# A nanobody against a bacterial SCP domain-containing protein

The target, an SCP domain-containing protein from bacteria: MLRLTNEARSVARTCGDTAYPAVPPVMGDGRLDAAADAHAVDMGTRAYFSHTSLDGRSPGDRITAAGYAWRTYGENIAAGYGSPGAVVQGWLASAGHCRNLMNPAFTQLGVGHADVPGSPYGDYWVQNFATPAA

The starting nanobody, numbered sequentially like the target: EVQLVESGGGLVQAGGSLRLSCAASGFTFSINPVTWYRQAPGKEREWVAAIASRDYTDYADSVKGRFTISRDNSKNTVYLQMNSLKPEDTAVYYCNVEVIENLFDISDYWGQGTQVTVSS

Computed backbone of the complex, before any changes:
Amino acid sequence: MLRLTNEARSVARTCGDTAYPAVPPVMGDGRLDAAADAHAVDMGTRAYFSHTSLDGRSPGDRITAAGYAWRTYGENIAAGYGSPGAVVQGWLASAGHCRNLMNPAFTQLGVGHADVPGSPYGDYWVQNFATPAA
Amino acid sequence: EVQLVESGGGLVQAGGSLRLSCAASGFTFSINPVTWYRQAPGKEREWVAAIASRDYTDYADSVKGRFTISRDNSKNTVYLQMNSLKPEDTAVYYCNVEVIENLFDISDYWGQGTQVTVSS
Repeated sequence: MLRLTNEARSVARTCGDTAYPAVPPVMGDGRLDAAADAHAVDMGTRAYFSHTSLDGRSPGDRITAAGYAWRTYGENIAAGYGSPGAVVQGWLASAGHCRNLMNPAFTQLGVGHADVPGSPYGDYWVQNFATPAA
Repeated sequence: EVQLVESGGGLVQAGGSLRLSCAASGFTFSINPVTWYRQAPGKEREWVAAIASRDYTDYADSVKGRFTISRDNSKNTVYLQMNSLKPEDTAVYYCNVEVIENLFDISDYWGQGTQVTVSS
């Protein structure tokens, strides 16, 4: 997913009515990965789909709990897609998700995926974009 | 069109009980969590309780053991049973739902709120 995200960022595109130039690649981060993966698992195992965890935590709270001090963050989530390519294309087709993908303020990315058989959608995907405070 | 209507608020003495309702129209409660928030004057909105589609629930520490969230899918309604009420529970209570528009878009809907006032 990191490679596909950076491929999308490398091309100028319009997200809804907002034009973006090609933007620098984001770097992977293990703490952002941990936050994204845990949220994907929780959504599948506790049968919900939301940016807010069932315990009331925001994406920023989850990133902070993973040890990442953020200045800014963004989150994209998706469910029911069987491949990362399909997920990234789905996000690019949605104005708000596309704006997160193309946001030049983000410098790092964590990715999460959970395959939860018996859950409402089966597969859950999370992107946590961020820029460190320092 | 999605609409949420809270009801059941009012004035109650400390130690009393109230049951709040959140009735939905324009969608059915499904896999989307339904969440109660509250906001006292001059304070930030506080998360209170949530219920997921398979009746997984979670509560803020300040209300755990006193409040119970439940759902009646036949009436498309979520309830918050509030027992052992304290003056610090005084707030406007809001229900919130995030409705899945497709496999990745979420629309965020709020009711207008219902006032709960707990007198000492």

None of these binders was made or tested; all structures and binding effects are predictions.

## 1. S53I and D105L

We began with two polar binder residues. Ser53 in CDR2 hydrogen-bonded to the backbone of target Ala47, and Asp105 in CDR3 to target Ser94 and His97. Together, the substitutions sharply impaired predicted binding, so we kept the starting design. No reliable complex emerged. Neither hydrocarbon side chain can make hydrogen bonds, though we couldn't tell which loss mattered.

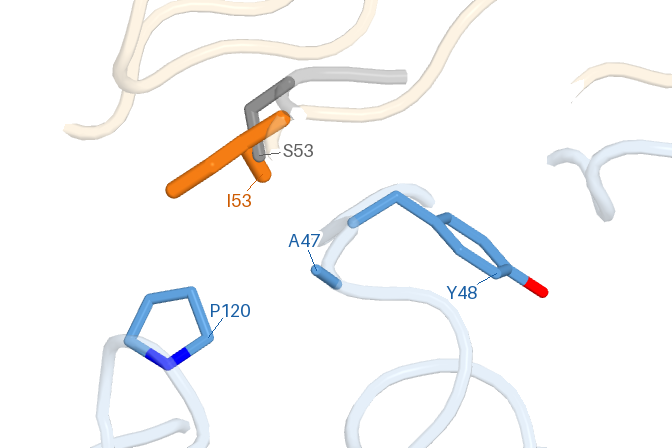
S53I near target Ala47, Tyr48 and Pro120, with the old side chain gray, the new one orange and the target's residues blue. In every panel, a dashed line is a polar contact in that particular model; the text counts only contacts that most of the models share.

## 2. R54N and L103I

In CDR2, Arg54 rested against target Ala47 and Pro120 and hydrogen-bonded to Gly118's backbone. In CDR3, Leu103 paired backbones with target Ala79 and touched that residue, Tyr81 and Tyr121. In silico, affinity fell far below the starting design's. The binding position became uncertain; perhaps asparagine lacked the reach, or isoleucine's branch disturbed the backbone pairing.

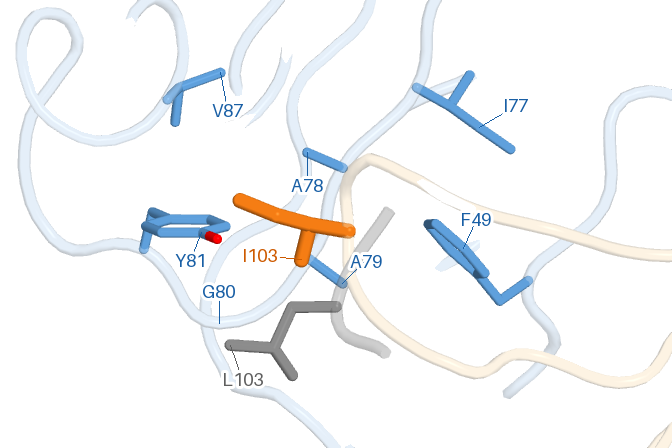
L103I, overlaid on the earlier design's pose, near target Ile77, Ala78, Ala79 and Tyr81.

## 3. A52P

Ala52, a small CDR2 residue, sat against target Leu54. The proline variant was predicted to engage the target far less strongly than the starting design, and it found no convincing placement. Proline removes a backbone hydrogen-bond donor and restricts the chain, which may have distorted this loop.

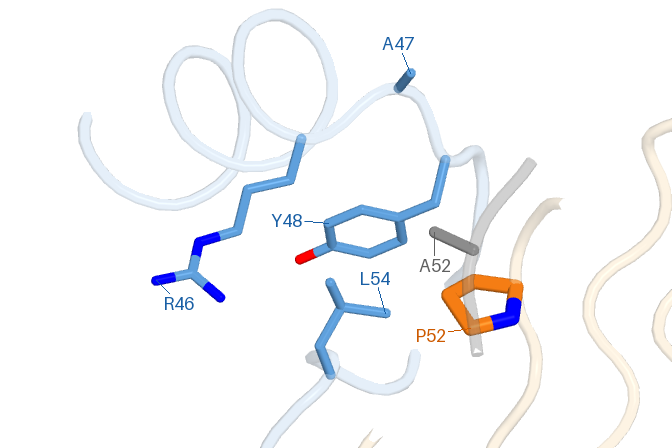
A52P near target Arg46, Ala47, Tyr48 and Leu54.

## 4. I31V and F104I

Ile31 in CDR1 only grazed target Tyr121. Phe104 in CDR3 lay among target Ala78, Tyr81, Gly90, Trp91, Ser94 and His97, its backbone hydrogen-bonded to His97. For this pair, predicted binding was higher, and we carried both substitutions forward.

Val31 made no lasting contact. Ile104 kept the hydrogen bond but stopped packing against Ser94 and His97, and binder Ile106 lost target Ser50. A compact side chain may suit this largely hydrophobic hollow, but the contacts didn't explain the gain, and neither substitution was tried alone.

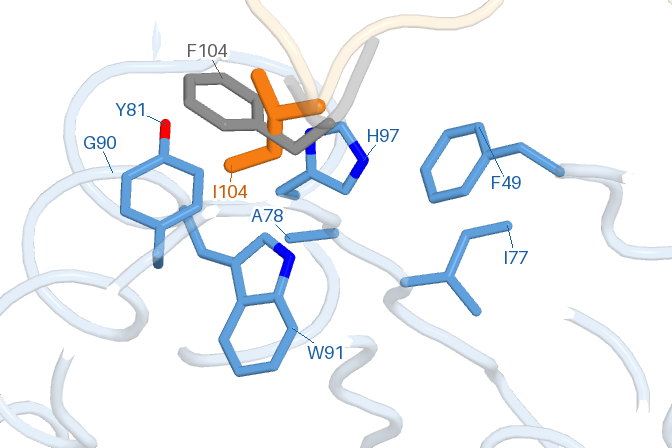
F104I among target Ala78, Tyr81, Gly90, Trp91 and His97.

## 5. Y56W and I106V

Tyr56 in CDR2 leaned on target Arg46, while Ile106 in CDR3 met target Phe49 and Ile77. The prediction was a large regression from the best design so far, with no dependable bound structure. Tryptophan might have been too bulky, or valine too short for its hydrophobic partners.

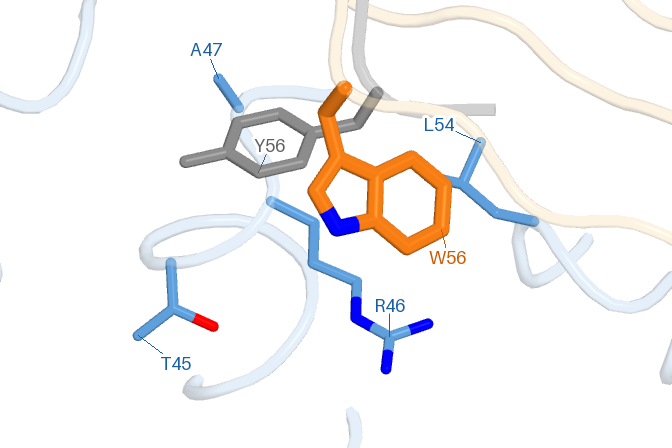
Y56W near target Thr45, Arg46, Ala47 and Leu54.

## 6. D105Y

By now, binder Asp105 hydrogen-bonded only to target Ser94. Tyrosine here severely impaired modelled binding, and we set it aside. Its contacts couldn't be trusted, but a large neutral ring probably can't stand in for a short carboxylate accepting a hydrogen bond at close range.

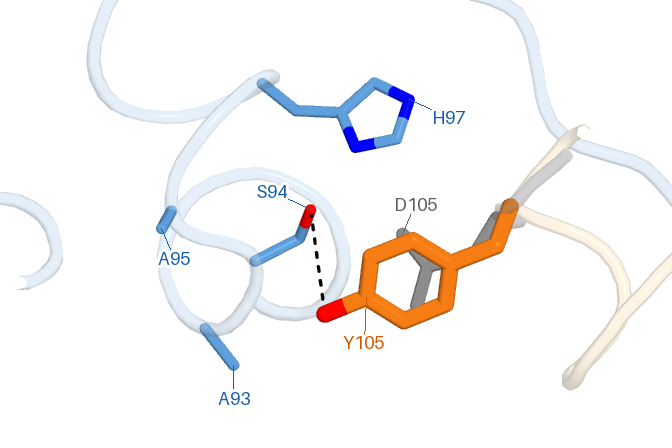
D105Y near target Ala93, Ser94, Ala95 and His97.

## 7. T57V and I104V

Thr57 in CDR2 brushed target Arg46 and Leu54. Binder Ile104 nestled against target Ala78, Tyr81, Gly90 and Trp91. In silico, affinity declined relative to the best design so far.

Val57 brushed only Arg46. Val104 kept the backbone hydrogen bond and traded packing against Gly90 for His97, while binder Leu103 picked up target Tyr81. One carbon fewer may have underfilled the hollow, though losing Thr57's hydroxyl could also have mattered.

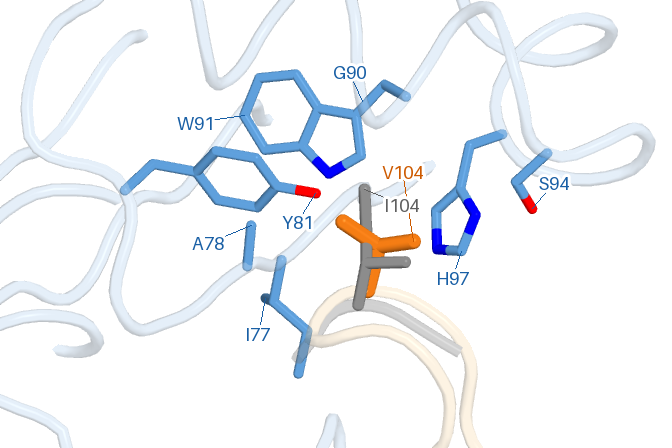
I104V among target Ala78, Tyr81, Gly90, Trp91 and His97.

## 8. A50F

Ala50 in CDR2 made only glancing contact with target Leu54. With phenylalanine, the binder was predicted to engage the target much less strongly than the best design so far. The complex was poorly defined. A light contact needn't mean spare room, and the ring probably crowded the target's loop or neighbouring binder residues.

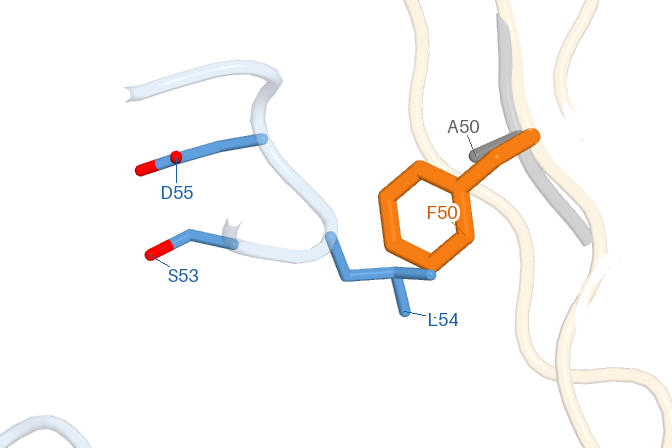
A50F, overlaid on the earlier design's pose, near target Ser53, Leu54 and Asp55.

## 9. A52L and I104M

This variant changed binder Ala52, against target Leu54, and Ile104, in the hollow by target Trp91. Computed binding was far lower than for the best design so far, and no clear arrangement appeared. Leucine may have overfilled a tight spot, or flexible methionine may have lacked isoleucine's shape.

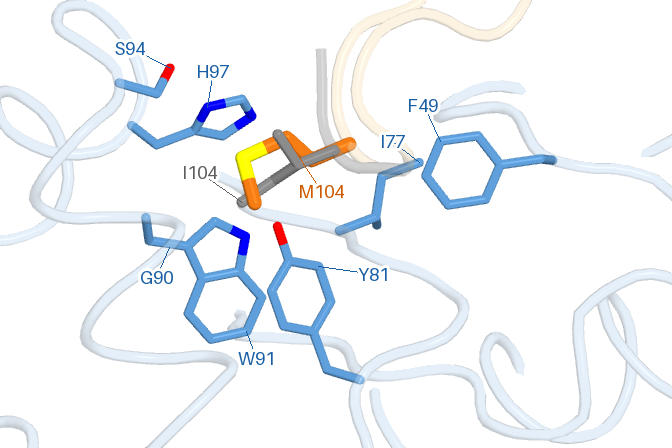
I104M among target Tyr81, Gly90, Trp91 and His97.

## 10. I51L and R54Y

Ile51 in CDR2 scarcely reached target Leu54, while binder Arg54 spanned target Ala47, Pro120 and the backbone of Gly118. We saw a steep predicted regression from the best design so far, and the placement was unreliable. Tyrosine probably couldn't reproduce arginine's long, flexible reach, although Leu51 might also have shifted the loop.

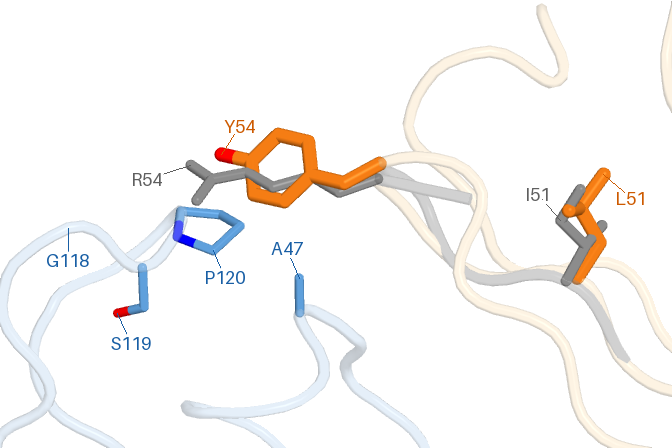
R54Y and I51L, with target Ala47, Gly118, Ser119 and Pro120.

## 11. D58W

Asp58 in CDR2 formed a salt bridge with target Arg46 and touched target Asp55. Tryptophan greatly impaired predicted binding, leaving no credible complex, and wasn't kept. It removed the arginine's charge partner and added considerable bulk, and either could explain the result.

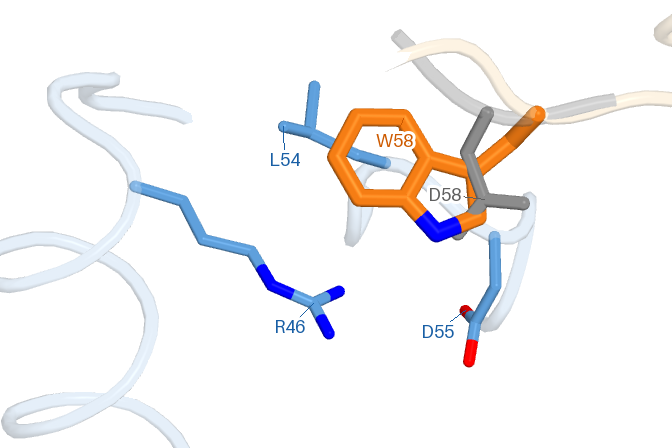
D58W near target Arg46, Leu54 and Asp55.

## 12. N102K and I106S

In CDR3, Asn102 skimmed target Tyr81, and Ile106 lay against target Phe49 and Ile77. In silico, affinity dropped well below that of the best design so far. The binding position was unresolved. Small, polar serine would cover those hydrophobic residues poorly, though we couldn't exclude an effect of lysine's charge.

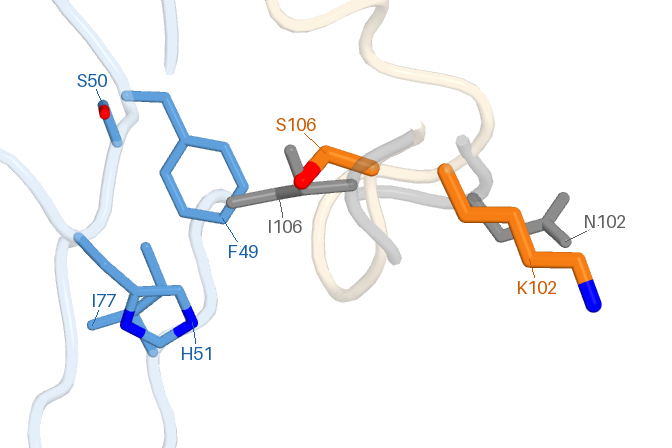
I106S and N102K, with target Phe49, Ser50, His51 and Ile77.

## 13. R54G and I106T

Here we returned to binder Arg54, by target Ala47, Gly118 and Pro120, and Ile106, by target Phe49 and Ile77. The variant was predicted to engage the target far more weakly than the best design so far, again without a trustworthy structure. Glycine has no side chain to make arginine's contacts, and threonine is shorter and more polar than isoleucine. Either might have been enough.

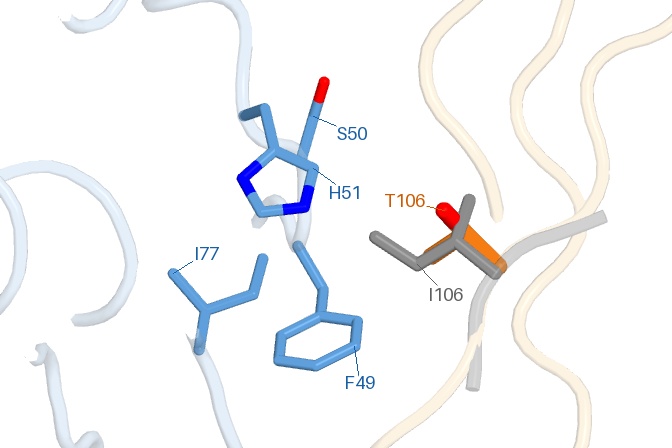
I106T near target Phe49, Ser50, His51 and Ile77.

## 14. A52T and T57L

Binder Ala52 rested on target Leu54, and Thr57 lightly touched target Arg46 and Leu54. Predicted binding was about steady, so the best design so far stayed in place.

Thr52 added contact with target Ala47, and Leu57 remained peripheral. However, binder Ser53 lost its hydrogen bond to Ala47, and Asp58 its salt bridge. Extra packing may have offset those losses, which suggests that neither bond was indispensable.

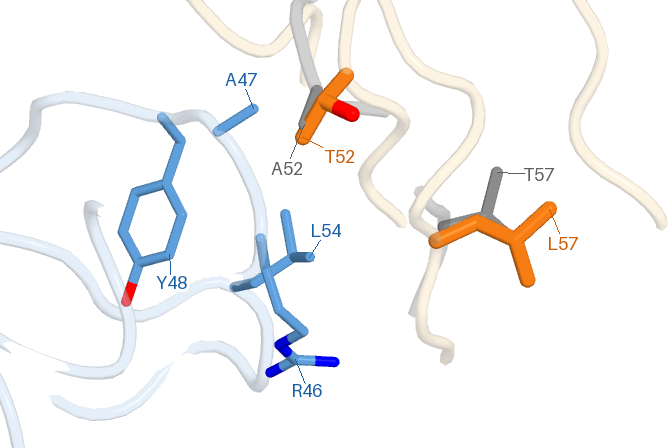
A52T and T57L near target Arg46, Ala47, Tyr48 and Leu54.

## 15. I104V and D105L

These were CDR3 neighbours: Ile104 in the hollow by target Trp91, and Asp105 bonded to target Ser94. The computed result was a large regression from the best design so far, with no well-supported complex. Val104 had appeared in a milder decline, whereas every variant lacking Asp105 fared very poorly, so the lost carboxylate was the likelier cause.

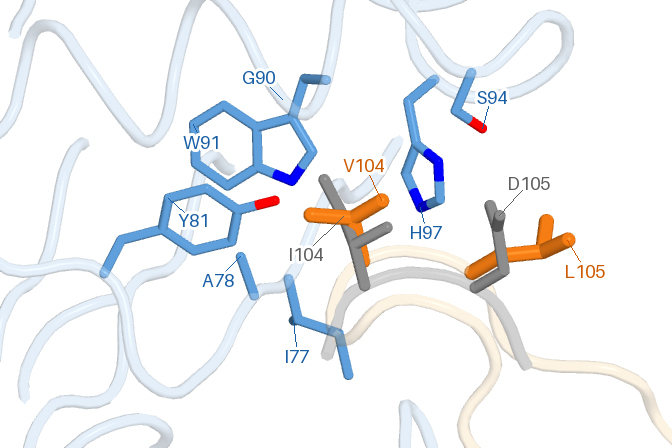
I104V and D105L, with target Tyr81, Trp91, Ser94 and His97.

## 16. P33I

Pro33 in CDR1 sat against target Tyr48. Isoleucine greatly improved predicted binding, and we carried it forward.

Ile33 touched both Tyr48 and target Leu54. Next door, binder Asn32 gained packing against target Tyr48 and Phe49, plus a hydrogen bond to Phe49's backbone, while Ile106 lost target Ile77. Isoleucine likely covered more hydrophobic surface, and removing proline's constraint may have let CDR1 settle closer.

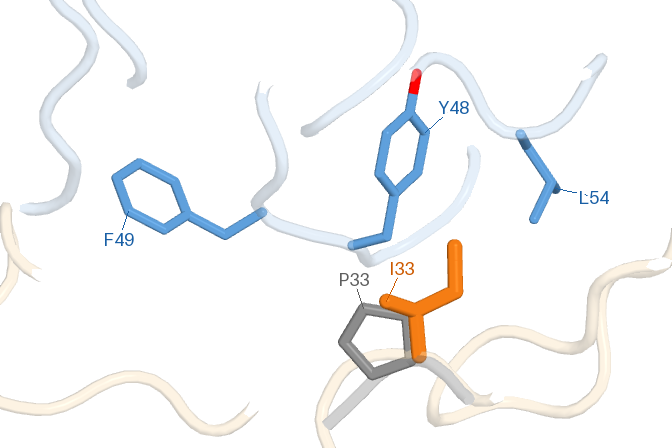
P33I near target Tyr48, Phe49 and Leu54.

## 17. N32T and I100M

Binder Asn32 now held those contacts with target Tyr48 and Phe49, and Ile100 in CDR3 touched target Phe49 and Tyr121. In silico, affinity improved over the best design so far, and we kept both substitutions.

Thr32 lost Tyr48 but retained the packing and hydrogen bond with Phe49. Met100 kept both aromatic partners, and binder Ser53 gained a backbone-to-backbone hydrogen bond with target Ala47. Threonine's compactness or methionine's flexibility may have improved the fit; we couldn't separate them.

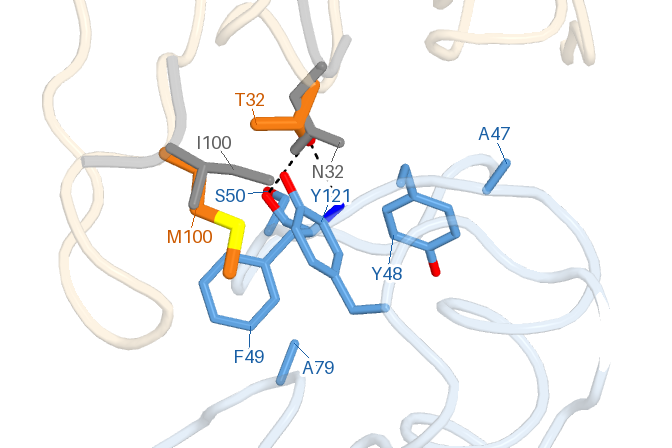
N32T and I100M near target Ala47, Tyr48, Phe49 and Tyr121.

## What this target wants

That variant was the best overall, combining I31V, N32T, P33I, I100M and F104I. It was predicted to bind far better than the start, through a confidently modelled interface.

Its sequence was: EVQLVESGGGLVQAGGSLRLSCAASGFTFSVTIVTWYRQAPGKEREWVAAIASRDYTDYADSVKGRFTISRDNSKNTVYLQMNSLKPEDTAVYYCNVEVMENLIDISDYWGQGTQVTVSS

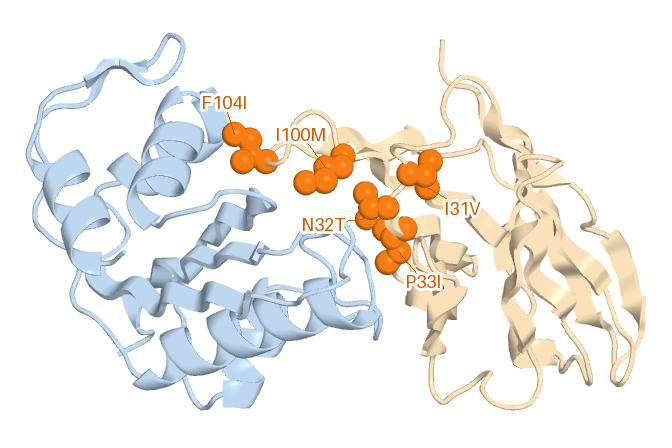
The final complex, with the target pale blue, the binder pale orange and side chains that differ from the start as orange spheres.

The predictions favored hydrophobic side chains of moderate size against the target's aromatic residues. The clearest case was binder Ile33, on target Tyr48 and Leu54. In CDR3, Met100 met target Phe49 and Tyr121, Leu103 paired backbones with Ala79, Ile104 occupied the hollow by Tyr81 and Trp91, and Ile106 covered Phe49 and Ser50. Framework Trp47 lay along target Leu54 to Gly56, and Tyr56 against Arg46 and Ala47.

Around that packing, the favored design had polar partners. Binder Thr32, Ser53 and Arg54 bonded to the target backbone at Phe49, Ala47 and Gly118, respectively. Binder Asp58 paired with target Arg46, Glu98 with Ser50, and Asp105 with Ser94.

The predictions argued against large rings at binder positions 50, 58 and 105, and against proline at 52. Replacing Arg54 or shortening Ile106 also fared poorly every time, though always alongside another substitution, so those cautions are less certain.